User: What is the target, and where does the binder sit?

Model: It is a protein from Sphingomonas sp. 28-62-11, annotated as aspartate carbamoyltransferase, and the sequence may cover just one domain. The binder, a nanobody, is modelled against a helix, the loop that follows it and the target's N-terminal stretch. The structures are computed rather than measured, so every effect on binding is a prediction too.

User: These are the sequences, numbered sequentially rather than by an antibody scheme.

Target: MGFDLDRTLHTFAPKRDGGVLTVTSRDGDARQVESVRGHLEYQAKAFSGGDWANPVQIHGADMPGLAELMAARGKLTVTYRPIARGGKITFVTANTKINAALHQWFEAQNSDHGKHAGH

Starting nanobody: QVQLQESGGGLVQAGGSLRLSCAGSGRTSSIYDMAWFRQAPGKEREFVSSIIWSTGRTVYRDSVKGRFTIARDNAANAVYLQMNSLKPEDTAVYYCAAMDSKTFAVYWGQGTQVTVSS

Every change is to the nanobody, and each mutant is built on the reference, the best design so far. In CDR2, I52 rests on target A53 and Q57. In CDR3, S101 has no steady contact and A105 touches target M1. With I52W, S101A and A105E, does the hold differ?

Model: Yes, it is predicted to hold better, and this mutant becomes the reference. The new tryptophan hydrogen-bonds to target D51 and lies against target W52, A53 and V56. Binder A101 meets target Q57, while binder E105 hydrogen-bonds to the backbone of target G2. A broad ring with a hydrogen-bond donor plausibly suits this loop, but no single change can take the credit.

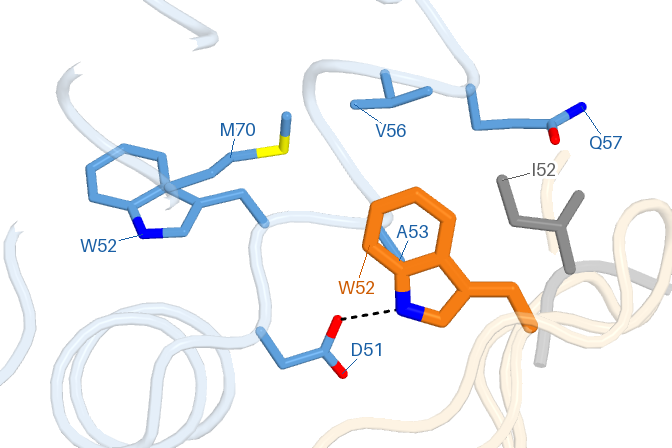
I52W beside target D51, W52, A53 and V56, with the old side chain gray, the new one orange and target residues blue. In every panel, a dashed line is a polar contact in that particular model; a bond that most other predictions lack is treated as absent in the text.

User: M99 in CDR3 lies against H39 and Y42 on the target helix. Does M99T reduce the hold?

Model: Yes, the predicted hold falls sharply, and no reliable pose emerges. Threonine branches right next to the backbone, which may fit poorly against the helix.

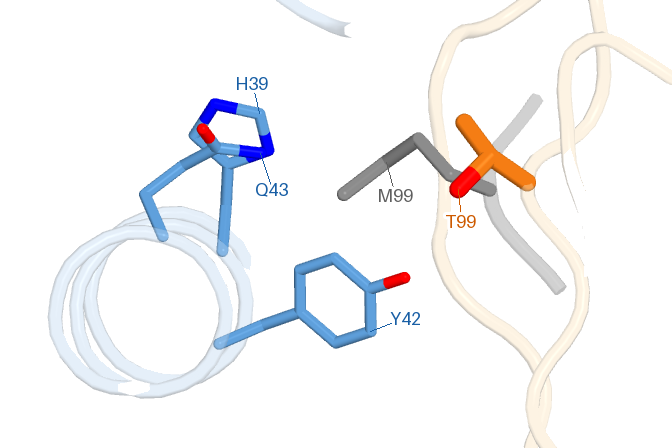
M99T overlaid on the reference pose, near target H39, Y42 and Q43.

User: Y32 in CDR1 touches target A53, N54 and Q57, hydrogen-bonding to N54. V59 in CDR2 covers target G50 and D51, and V106 in CDR3 meets target Y42. Is Y32W with V59E and V106I a downgrade?

Model: Yes, a large predicted downgrade, with no dependable placement. Glutamate would bring a negative charge beside target D51, though either of the bulkier replacements could also be responsible.

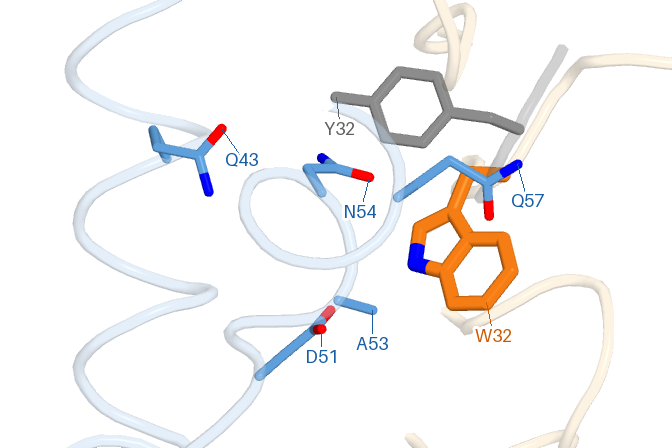
Y32W with target A53, N54 and Q57.

User: Back to M99 and its contacts with target H39 and Y42. Could M99A weaken the interaction?

Model: Unlikely; it is predicted to strengthen it, so M99A joins the first three changes in the reference. Alanine keeps the contact with target Y42. Binder Y32 gives up its hydrogen bond to target N54, forms one to H39 and also touches P55. Removing the long methionine probably makes room for that tyrosine to reach the helix.

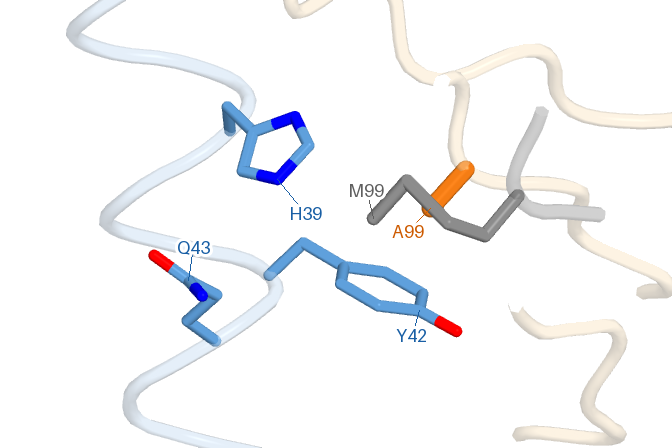
M99A with target H39, Y42 and Q43.

User: V59 sits over target G50 and D51. Would V59Q be preferred?

Model: No, the reference is predicted to bind far better. Glutamine still touches target D51 but loses G50, and binder Y32 loses its hydrogen bond to target H39. A glycine leaves the target backbone exposed, and a compact, nonpolar side chain probably fits that surface better.

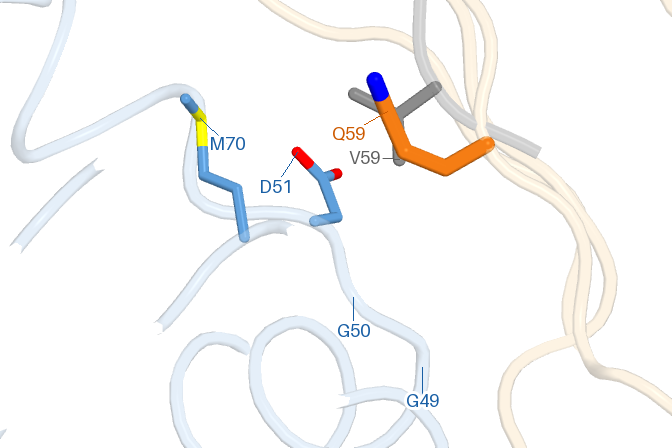
V59Q with target G49, G50, D51 and M70.

User: S54 in CDR2 has no steady partner on the target. Does S54T alter the hold?

Model: Not really; the prediction is about the same, and the reference stays. Threonine finds no steady partner either, and a few contacts shift elsewhere to little effect.

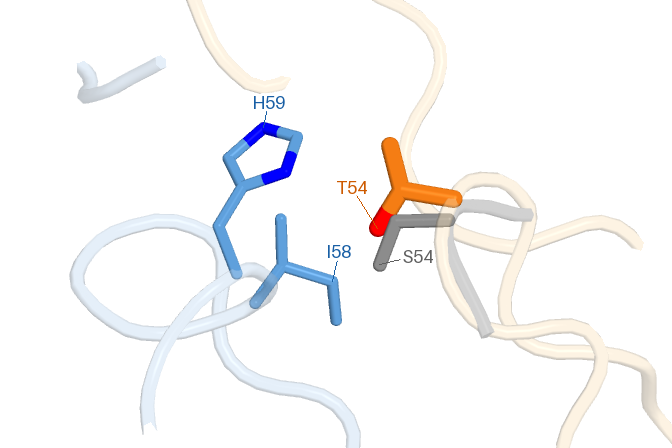
S54T near target I58 and H59.

User: Besides the free S54, there is A99 on target Y42, and K102 in CDR3, which touches target F3 and forms a backbone hydrogen bond with D4. Do S54K, A99G and K102G reduce the hold?

Model: Yes, the predicted loss is severe, and the model cannot place the nanobody reliably. Two glycines remove side chains that touch the target and may make CDR3 too flexible, although the new lysine could contribute as well.

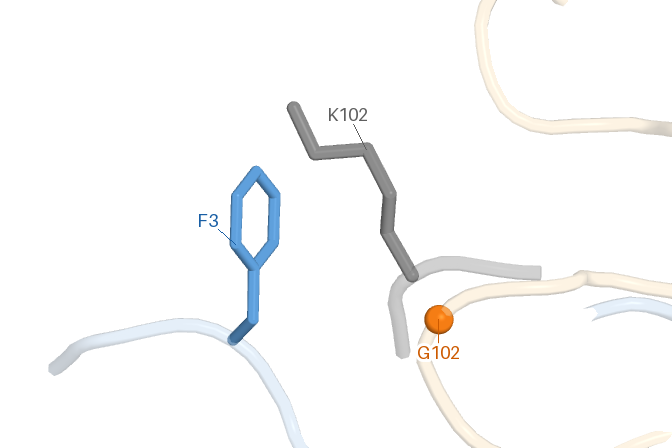
K102G overlaid on the reference pose, beside target F3.

User: Is S54A alone, at that same uncontacted position, a downgrade?

Model: No, it is predicted to be a lateral move, and it is not carried forward. Alanine also makes no steady contact, which suggests that the serine hydroxyl is dispensable.

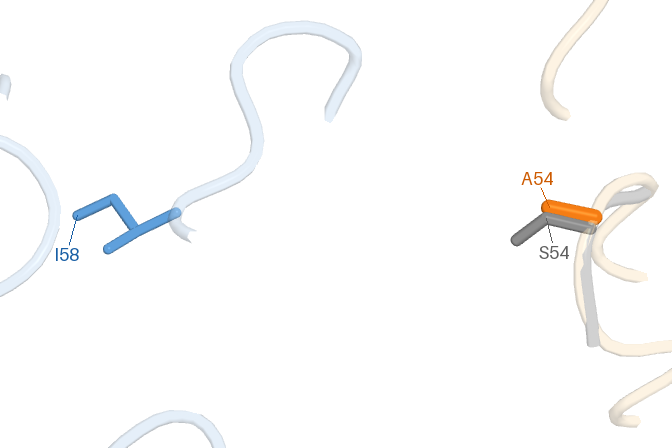
S54A near target I58.

User: S50 in CDR2 hydrogen-bonds to target D51. Could S50N weaken the interaction?

Model: Yes, it is expected to weaken it greatly, leaving no convincing pose. Asparagine can donate hydrogen bonds too, but its larger amide may not fit where the short hydroxyl meets the aspartate.

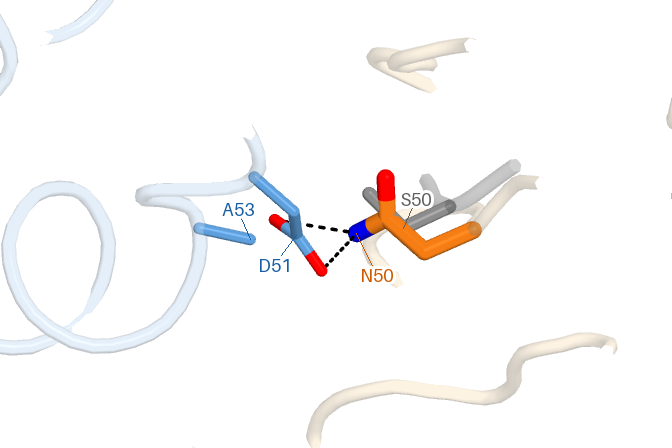
S50N with target D51 and A53.

User: Y32 hydrogen-bonds to target H39 and touches A53, N54 and P55. Binder W52 hydrogen-bonds to target D51 and touches target W52, A53 and M70. Binder A101 rests on target P55. Would Y32H, W52Y and A101L be preferred?

Model: No, the reference is far ahead in predicted binding. Histidine has no steady contact, and leucine touches target G2 instead of P55. The new tyrosine keeps the bond to target D51 but loses target W52 and M70. Keeping that bond is apparently not enough, though the three effects cannot be separated.

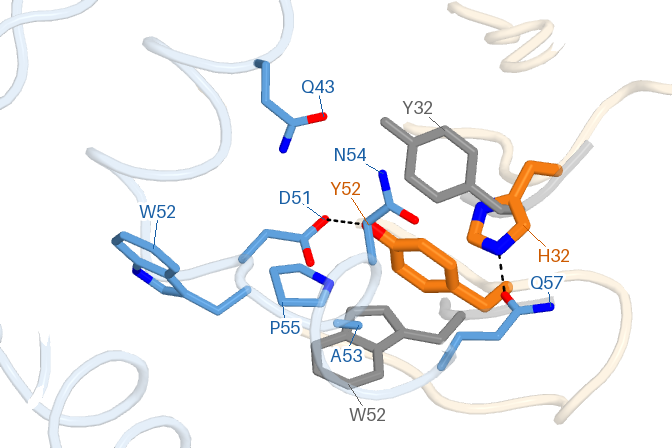
W52Y and Y32H with target D51, W52, A53, N54 and P55.

User: Binder W52 has those same partners, K102 meets target F3 and D4, and E105 now hydrogen-bonds to target S35. With W52L, K102S and E105A, does the hold differ?

Model: Yes, it is predicted to lose much of its hold, and the pose shifts. Leucine touches only target A53, serine has no steady contact, and alanine meets target M1. Neither leucine nor alanine has a side chain that can hydrogen-bond, so the bonds to target D51 and S35 disappear. Those losses, together with the one at target D4, probably loosen both CDR2 and CDR3.

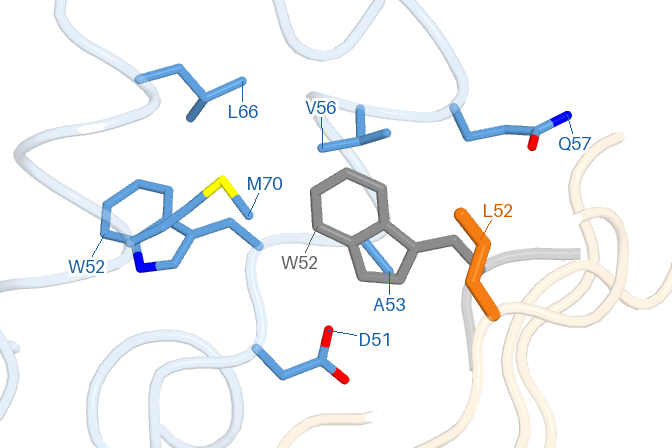
W52L with target D51, W52, A53 and M70.

User: Y32 spans target H39 and the loop from A53 to P55, S54 is free, and K102 meets target F3 and D4. Do Y32V, S54V and K102N reduce the hold?

Model: Yes, heavily, according to the prediction. Binder V32 touches target A53 and Q57 but not H39, binder V54 only grazes target Q57, and binder N102 has no steady partner. Valine lacks tyrosine's reach and hydroxyl, which may matter alongside the lost N-terminal contacts.

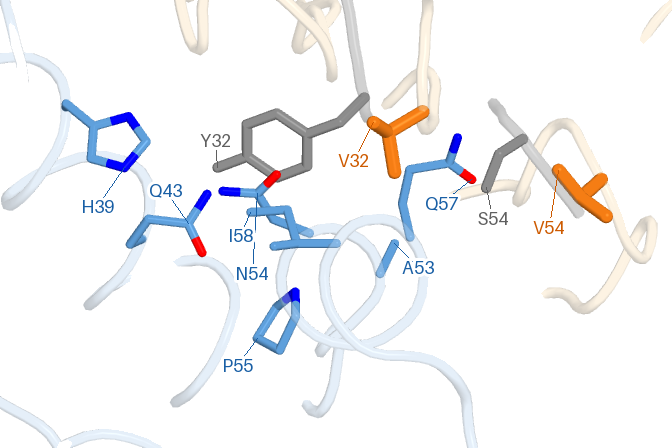
Y32V and S54V with target H39, A53, Q57 and I58.

User: D33 in CDR1 hydrogen-bonds to target Y42 and touches A53, but lies near the like-charged D51. With Y32 still bridging helix and loop, and S54 free, is Y32T with D33R and S54F a downgrade?

Model: Yes, a steep predicted downgrade, with no trustworthy pose. Arginine might seem a good partner for target D51, but it is much longer than aspartate and cannot accept the same hydrogen bonds. Since the tyrosine is lost and a phenylalanine is added too, the charge reversal cannot be judged by itself.

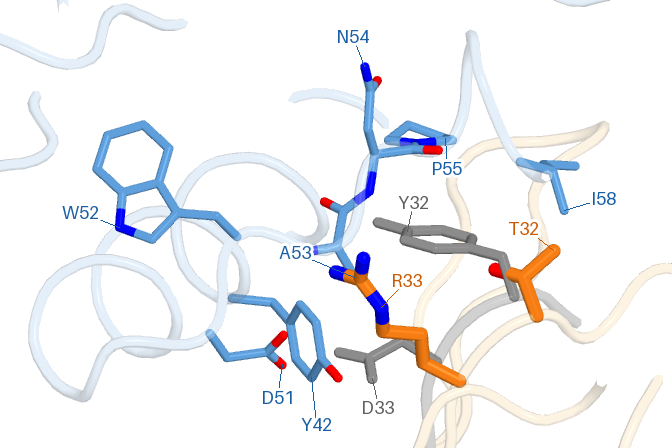
D33R and Y32T overlaid on the reference pose, near target Y42, D51, A53 and P55.

User: A35 in CDR1 just brushes target Y42, S50 bonds to target D51, and A101 touches target P55. Could A35I, S50V and A101S weaken the interaction?

Model: Yes, a large weakening is predicted, and no pose is well supported. Valine cannot replace the hydroxyl that meets target D51, and isoleucine may crowd target Y42. The part played by the new serine is unclear.

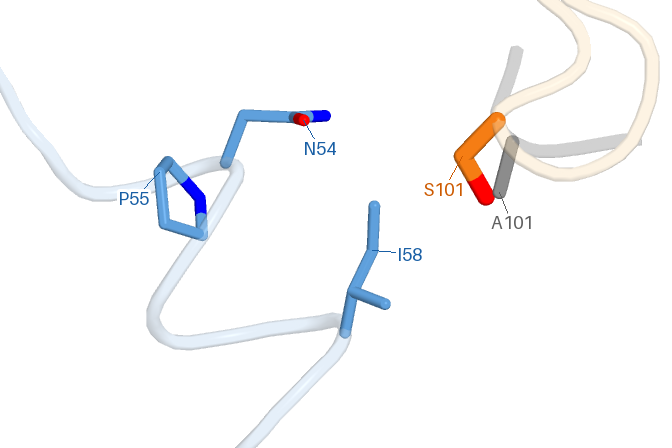
A101S with target N54, P55 and I58.

User: A99 rests on target Y42. Would A99I be preferred?

Model: No, the reference is expected to bind much better. Isoleucine still touches target Y42, but the pose moves and binder Y32 loses target H39 and P55. Isoleucine and threonine both branch beside the backbone, whereas methionine and alanine do not. This suggests that the position tolerates length better than branching, and does best with a small methyl group.

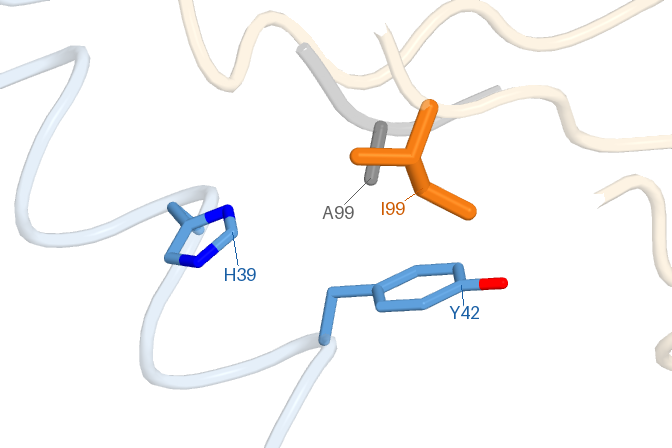
A99I with target H39 and Y42.

User: Y32 reaches target H39 and the loop, binder W52 bonds to target D51, and A101 sits on target P55. With Y32R, W52L and A101R, does the hold differ?

Model: Yes, the modelled hold is far weaker. Binder R32 touches target N54 and Q57 but misses H39, while binder L52 and R101 have no steady contacts. Losing both aromatic rings is a plausible cause, though the added positive charges may also matter.

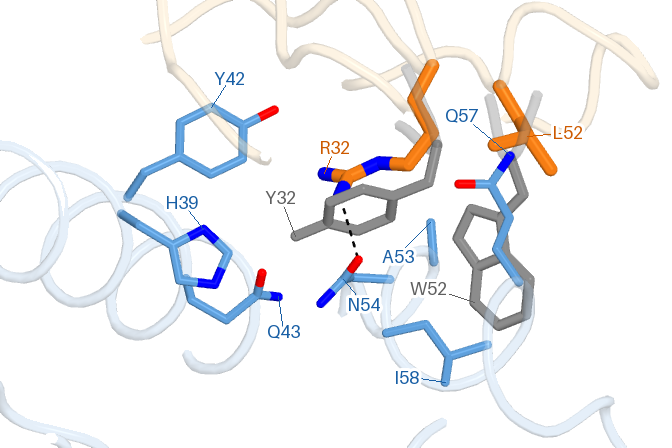
Y32R and W52L with target H39, A53, N54 and Q57.

User: V59 covers target G50 and D51. Does V59T reduce the hold?

Model: Yes, the predicted hold drops a long way. Threonine keeps both contacts, although binder W52 loses target M70 and binder K102 loses target F3. Those differences hardly explain so large a fall. Since threonine has nearly the shape of valine, the likeliest reading is that this spot favors a nonpolar group, as V59Q also suggests.

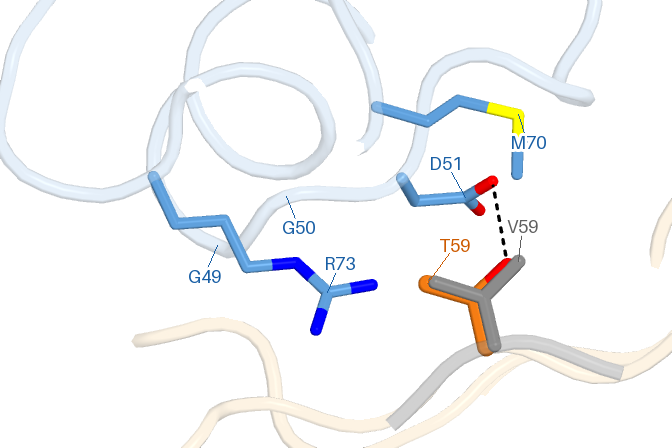
V59T with target G50, D51, M70 and R73.

User: Which design is best overall, and what does this target want from a binder?

Model: The best carries I52W, M99A, S101A and A105E. It is predicted to bind far better than the start, and its interface is modelled with confidence.

Final nanobody: QVQLQESGGGLVQAGGSLRLSCAGSGRTSSIYDMAWFRQAPGKEREFVSSIWWSTGRTVYRDSVKGRFTIARDNAANAVYLQMNSLKPEDTAVYYCAAADAKTFEVYWGQGTQVTVSS

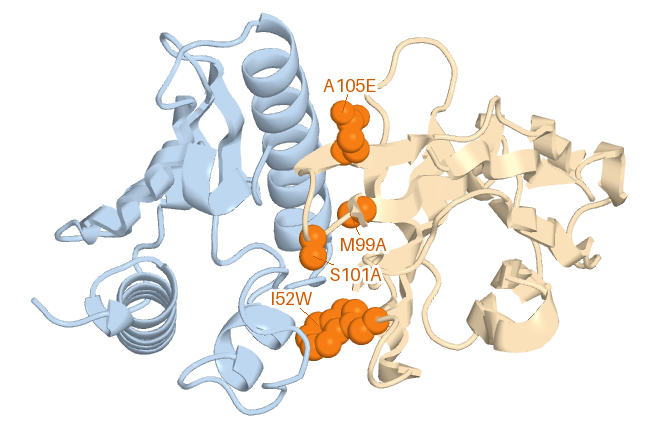
The whole final complex, with the target pale blue, the binder pale orange and the side chains that differ from the start as orange spheres.

At the target loop, the predictions favor hydrogen-bond donors for D51: a short serine at binder position 50 and a broad tryptophan at 52. They also favor nonpolar valine at 59 over target G50. At the helix, they favor alanine at 99 against target Y42, apparently leaving room for binder Y32 to bridge target H39 and the loop. Binder A101, K102 and E105 add contacts with target P55, the N-terminal stretch and S35. The support for positions 32, 52, 101, 102 and 105 comes only from combined changes.

Other modelled contacts are never varied. Binder F104 lies against the helix and N-terminal stretch, framework F37, F47 and W108 cover the helix and adjoining loop, and binder E44 and D62 form salt bridges with target K45 and R73.

Binder position 54 accepts serine, threonine or alanine about equally. The predictions argue against branching beside the backbone at 99, polar side chains at 59 and enlarging the serine at 50, and, less directly, against giving up the tyrosine at 32 or the tryptophan at 52.